Designing a minibinder for 2-iminobutanoate/2-iminopropanoate deaminase

The only cysteine in the target, 2-iminobutanoate/2-iminopropanoate deaminase, lies on a strand within the site approached by a 71-residue minibinder. All structures and outcomes here are computed predictions, and real binding may differ.

Target sequence: MSKTIATENAPAAIGPYVQGVDLGSMVITSGQIPVDPKTGAVAEDVSAQARQSLENVKAIVEAAGLKVGDIVKTTVFVKDLNDFATVNATYEAFFTEHNATFPARSCVEVARLPKDVKIEIEAIAVRR

Starting binder sequence: MSNKDYDLMEFTFRFRTKDGELVTIPNKEPLNIKEPYDPEEVAEAEREQLREALGDFLVGEVELVSYRRLN

Modelled complex:
């Protein structure tokens, strides 16, 4: 039986979706745009946006009782793949700071993201 | 539509979970075309990385099913 994940430490779900779903052995997050859950703001810089999206994913995974190191797959949606090197540096630092192995990843360019943000990240974590 | 600085590669992996489920998952990675790469070497590195990330969630091996360039 699945459970809905909800936390104040990630942006509130404001539409017909949940922040994440806990399936027991797996946790799946919604796509996380880089909105600061406390202020509602989106930073201008793509590095800051990447960090915020990853922090939002982390918050959802932690609300399910897991940690960053339990993430096994991410999907990174970018507005412009020319930002990939910058995004990749922030992404690498994030997992390294958490002493986590790197998950499987897809990174793709999209036509447009909500609120015209530069990045959106979703994740799958596993409960070992 | 020209992808000036990268090949977008899709590597498809398959593995079995400790709960008996068979999972197929794509990794899509932009690879810098200004640096030589061997798709087989990249695929093996990503297979190992996925195996390590899965840890005890995995039964058996992670299998590379296929790979292709998307752009």
């Amino acid at each position: 039986m699945s459970k809905t994940i909800a936390t104040e430490n990630a942006p509130a779900a404001i539409g017909p979706y949940v922040q994440g779903v806990d399936l027991g052995s797996m946790v799946i997050t919604s796509g996380q745009i880089p909105v600061d859950p406390k202020t509602g703001a989106v930073a201008e810089d793509v590095s800051a946006q990447a960090r915020q999206s990853l922090e939002n994913v982390k918050a959802i995974v932690e609300a399910a009782g897991l940690k960053v190191g339990d993430i096994v797959k991410t999907t990174v949606f970018v507005k412009d793949l020319n930002d990939f090197a910058t995004v990749n540096a922030t992404y690498e630092a994030f997992f390294t700071e958490h002493n986590a192995t790197f998950p499987a990843r897809s990174c793709v360019e999209v036509a447009r993201l909500p609120k015209d943000v530069k990045i959106e990240i979703e994740a799958i974590a596993v409960r070992r | 539509m020209s992808n000036k600085d990268y090949d977008l590669m899709e590597f498809t992996f398959r593995f079995r979970t400790k709960d008996g489920e068979l999972v197929t998952i794509p990794n899509k990675e932009p690879l810098n075309i200004k640096e030589p790469y061997d798709p087989e070497e990249v695929a093996e590195a990503e297979r190992e990385q996925l195996r390590e990330a899965l840890g005890d969630f995995l039964v058996g091996e992670v299998e590379l099913v296929s790979y292709r360039r998307l752009n």

Each mutant is made from the incumbent, the best design so far, and compared with it.

1. What does K to W at position 28, in the binder's second strand, do? It is predicted to be helpful, and this mutant becomes the incumbent. Like lysine, tryptophan lies against target S106 and V108 and makes backbone hydrogen bonds to S106 and C107. It gives up a backbone bond to target R105 but reaches T75. Its broad ring probably covers these strands better, though contacts also shift elsewhere.

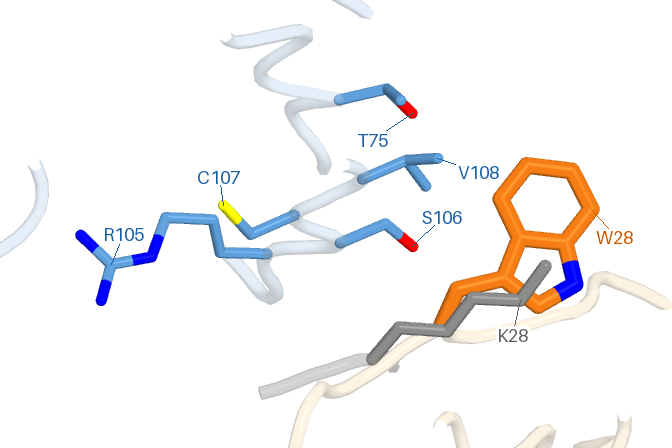
K to W at position 28, with the old side chain gray, the new one orange, and target T75 and R105 to V108 blue. In every panel, a dashed line is a polar contact in that particular model; the description keeps to bonds found in a majority of the models.

2. How does Y to I at position 6, in the first strand, fare? The substitution is predicted to be harmless but no improvement, so the incumbent stays. Both side chains rest on target L81, suggesting that either can supply the nonpolar contact. A new hydrogen bond from binder N3 to target E109 brings no evident gain.

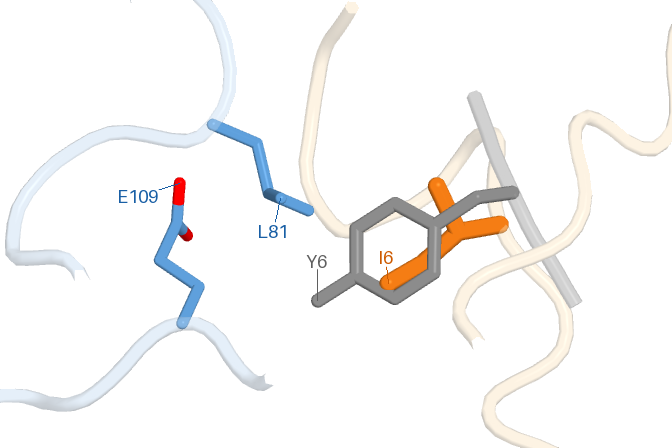
Y to I at position 6, with target L81 and E109.

3. What follows from A to S at position 53, in the first helix? It is predicted to be harmful. Serine adds a hydrogen bond to the backbone of target I71 and still touches V72, but loses alanine's contact with P103. Binder N27 also loses its bond to target S106. This spot may prefer a nonpolar group to a hydroxyl.

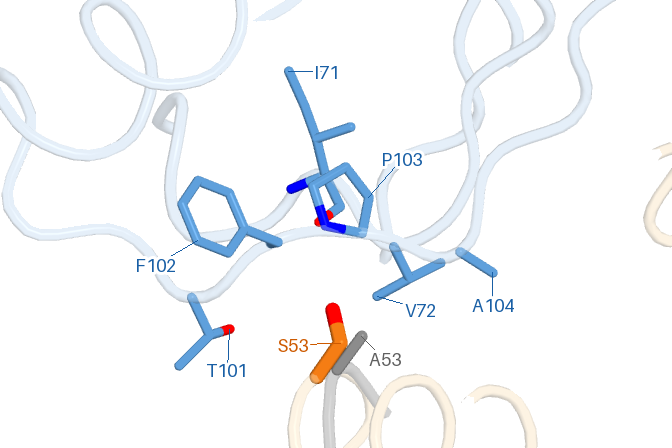
A to S at position 53, with target I71, V72 and P103.

4. What about F to E at position 57, in a binder loop? This is predicted to be very harmful. Phenylalanine lies against target S25, M26 and V126, whereas the glutamate mutant cannot be placed reliably on the target. A charge is probably a poor match for this largely nonpolar patch.

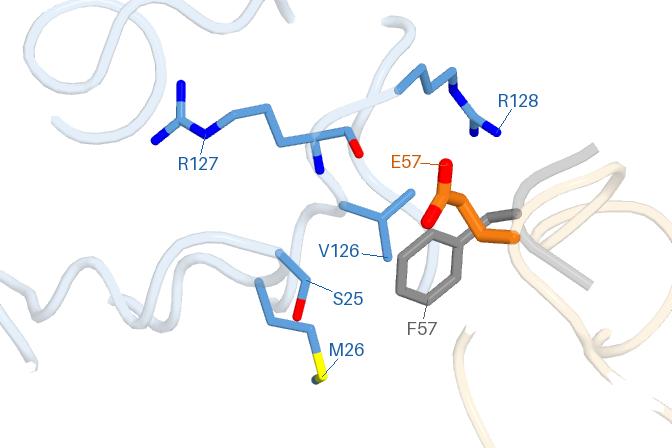
F to E at position 57, with target S25, M26 and V126.

5. How does F to Q at position 57 compare? It too is predicted to be very harmful, leaving no dependable arrangement of the complex. Since glutamine is neutral, charge alone cannot explain both results. Losing the ring against target M26 and V126 is the likelier common cause.

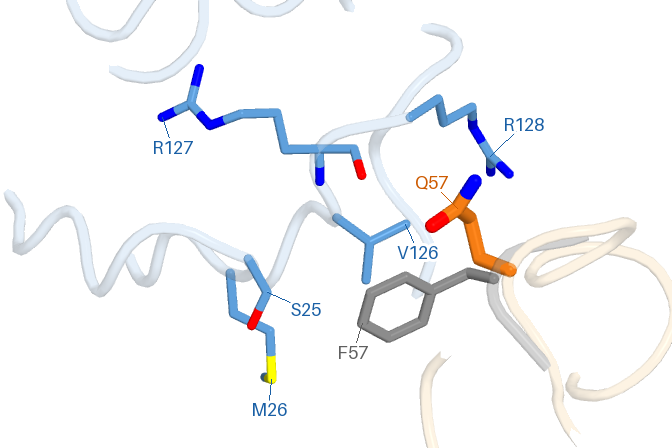
F to Q at position 57, with target S25, M26 and V126.

6. And F to S at position 57? Serine is predicted to be harmful, though less so. It touches target V126 and hydrogen bonds to R128 but no longer reaches S25 or M26, while binder V23 picks up contact with target M26. These contacts may partly compensate for the missing ring.

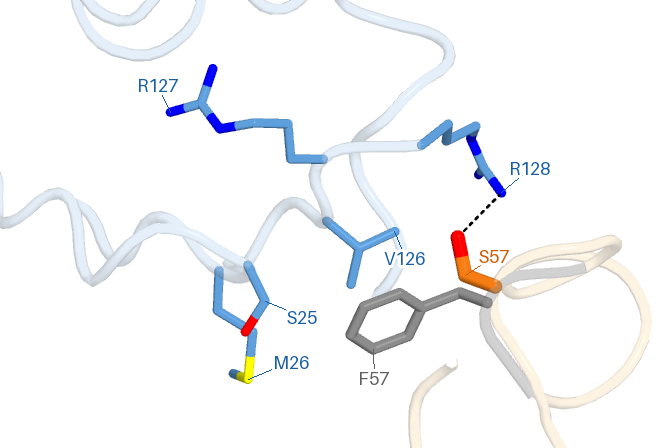
F to S at position 57, with target M26, V126 and R128.

7. What comes of A to W at position 53? The substitution is predicted to be very harmful, and the binder's placement becomes uncertain. Alanine tucks against target V72 and P103, where tryptophan probably lacks room. Together with the serine mutant, this points to a small, nonpolar side chain.

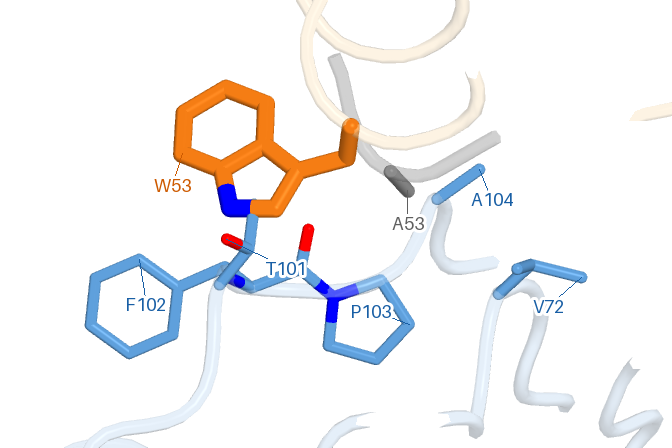
A to W at position 53, laid onto the earlier design's pose, with target V72, F102 and P103.

8. What does G to W at position 55, in the loop after the helix, bring? It is predicted to be very harmful. Both residues only graze target R128, and binder N27 even gains a hydrogen bond to the backbone of target S106, so the contacts do not explain the result.

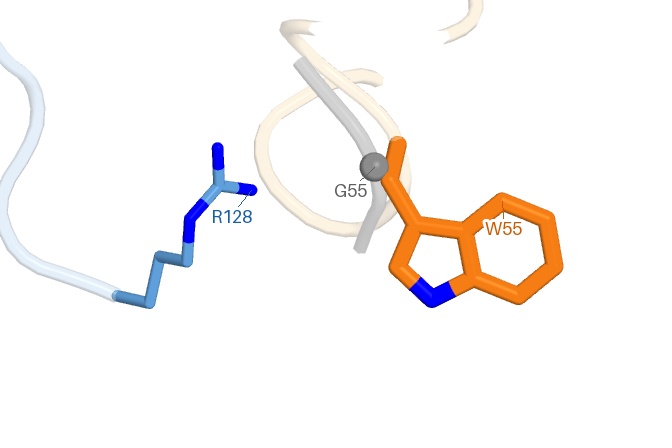
G to W at position 55, with target R128.

9. How does L to R at position 8, in the first strand, turn out? Arginine is predicted to be very harmful. Leucine only brushes target C107, yet its replacement leaves no trustworthy model of the complex. It may support the binder's own structure in a way that a charged side chain cannot.

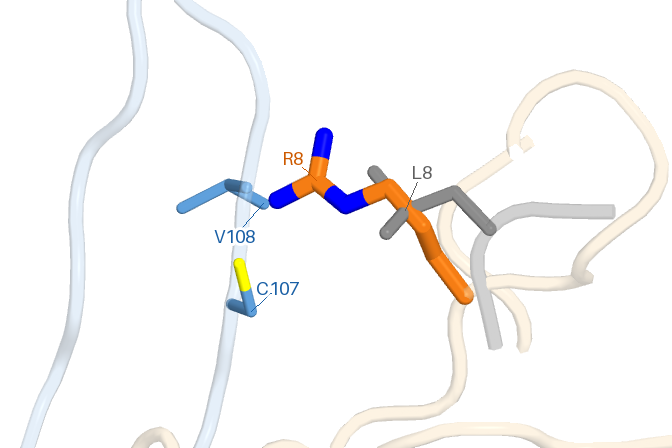
L to R at position 8, with target C107 and V108.

10. What is the effect of G to Y at position 55? This is predicted to be very harmful. Glycine has little contact with target R128, and the mutant finds no convincing position on the target. With both aromatic replacements faring badly, the loop may need glycine's small size or unusual backbone angles.

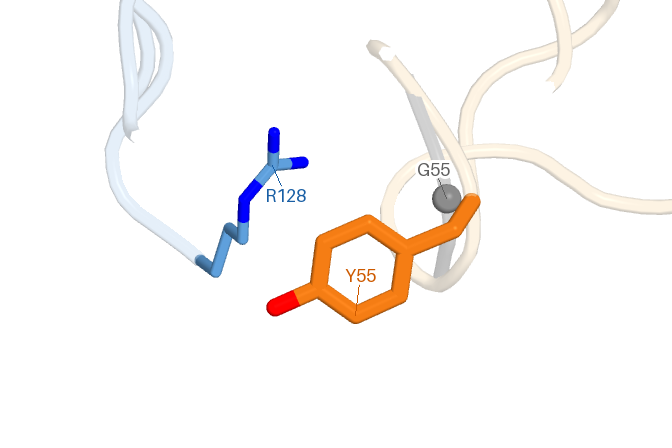
G to Y at position 55, with target R128.

11. What happens with L to Y at position 54, in the helix? Tyrosine is predicted to be very harmful. It preserves the contact with target V72 and the backbone hydrogen bond to R128. Elsewhere, binder K18 leaves target R128 and binder N27 loses its bond to target S106, while binder K4 gains a salt bridge to target E109. The larger ring may disturb the overall fit.

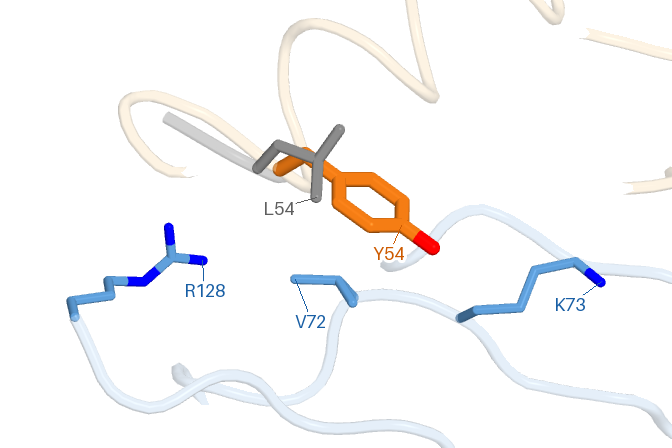
L to Y at position 54, with target V72, K73 and R128.

12. How does N to H at position 27, in the second strand, fare? It is predicted to be helpful and joins W28 in the new incumbent. Histidine keeps asparagine's hydrogen bond to target S106 and its packing against K73. It loses hydrogen bonds to target K73 and the R105 backbone, but now lies against R105, while binder V23 meets target M26. The ring's packing may outweigh the lost bonds.

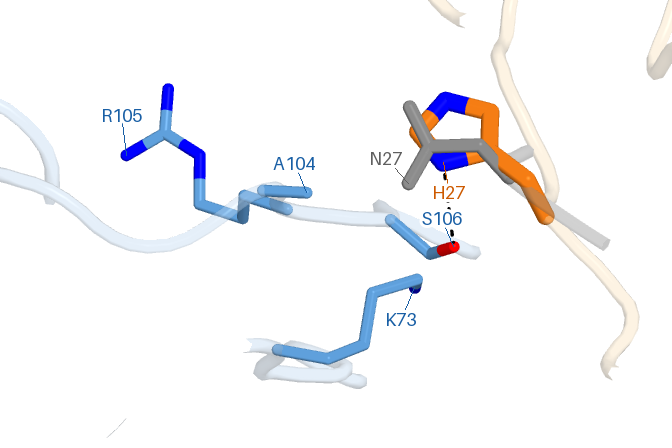
N to H at position 27, with target K73, R105 and S106.

13. What does L to A at position 8 do? Alanine is predicted to be very harmful. Leucine's faint contacts with target C107 and V108 disappear, and binder P30 comes away from C107, although binder Q49 gains contact with target A104. Nonpolar bulk here may hold neighboring binder residues in place.

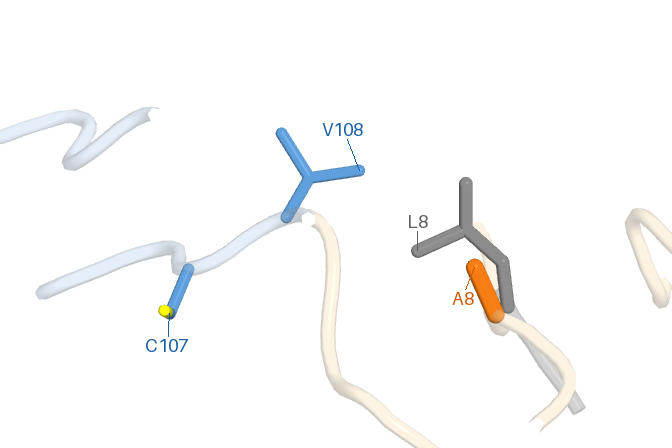
L to A at position 8, with target C107 and V108.

14. What about W to L at position 28? The substitution is predicted to be very harmful. Leucine retains the backbone hydrogen bonds to target S106 and C107 and still touches V108, but loses the packing against T75 and S106. Being hydrophobic is apparently insufficient without tryptophan's reach.

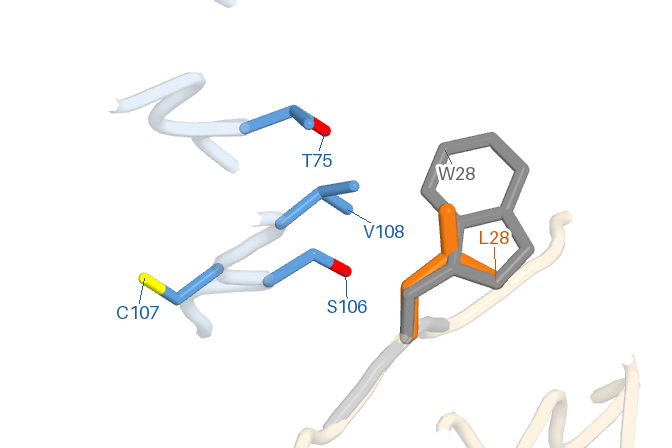
W to L at position 28, with target T75, S106, C107 and V108.

15. How does L to F at position 8 turn out? It is predicted to be harmless, with no advantage, so the incumbent keeps leucine. Phenylalanine skims target L81 in place of C107 and V108. Alongside the arginine and alanine results, this suggests that hydrophobic bulk matters more here than any particular target contact.

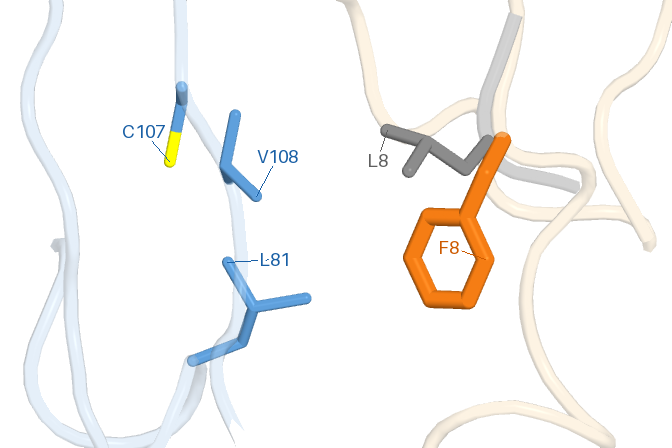
L to F at position 8, with target L81, C107 and V108.

16. What does F to E at position 57 do now that the binder carries H27? It is again predicted to be very harmful. Glutamate touches target V126 and R128 but loses S25 and M26. Binder H27 trades its packing against target K73 and R105 for a hydrogen bond to K73, and binder E46 gains a salt bridge to that lysine. The added polar contacts apparently cannot replace the lost packing.

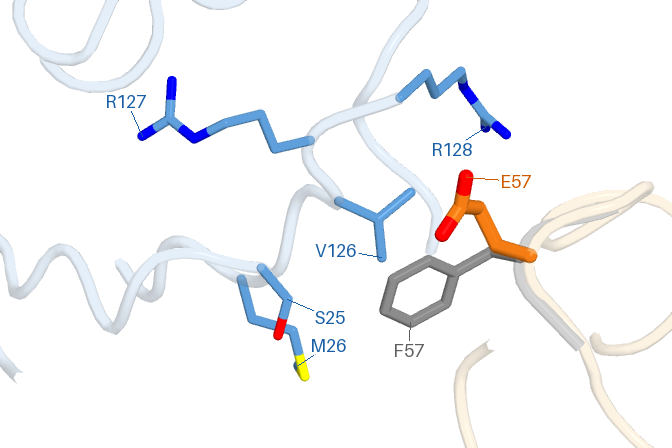
F to E at position 57, with target S25, M26, V126 and R128.

The best design is mutant 12, which combines K to W at position 28 with N to H at position 27. It is predicted to be far better than the starting binder, and its interface is modelled with confidence.

Final binder sequence: MSNKDYDLMEFTFRFRTKDGELVTIPHWEPLNIKEPYDPEEVAEAEREQLREALGDFLVGEVELVSYRRLN

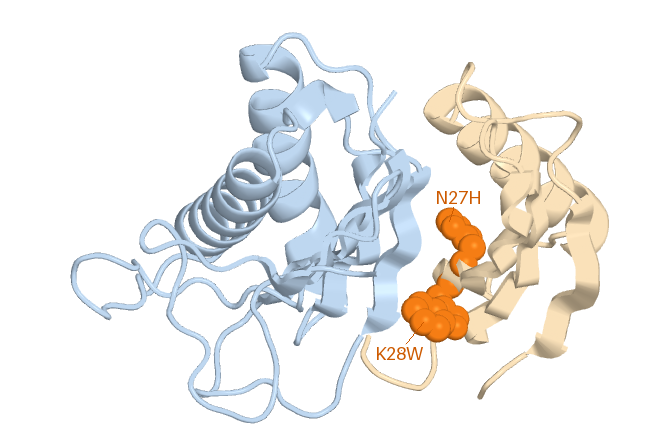
The final complex, with the target pale blue, the binder pale orange, and the substituted side chains H27 and W28 as orange spheres.

The predictions favor a binder whose second strand hydrogen bonds to target S106 and C107 and lays rings over the nearby surface. Tryptophan at binder position 28 spans target T75, S106 and V108, and histidine at position 27 rests against target K73 and R105. In the helix and following loop, they favor a small nonpolar residue at position 53 against target V72 and P103, leucine at 54 against V72, and phenylalanine at 57 against S25, M26 and V126.

The predictions also favor glycine at binder position 55 and a bulky hydrophobic residue at 8, although both make little target contact, while position 6 accepts tyrosine or isoleucine. They argue against polar replacements at 57, serine at 53, large rings at 53 to 55, leucine at 28, and alanine or arginine at 8.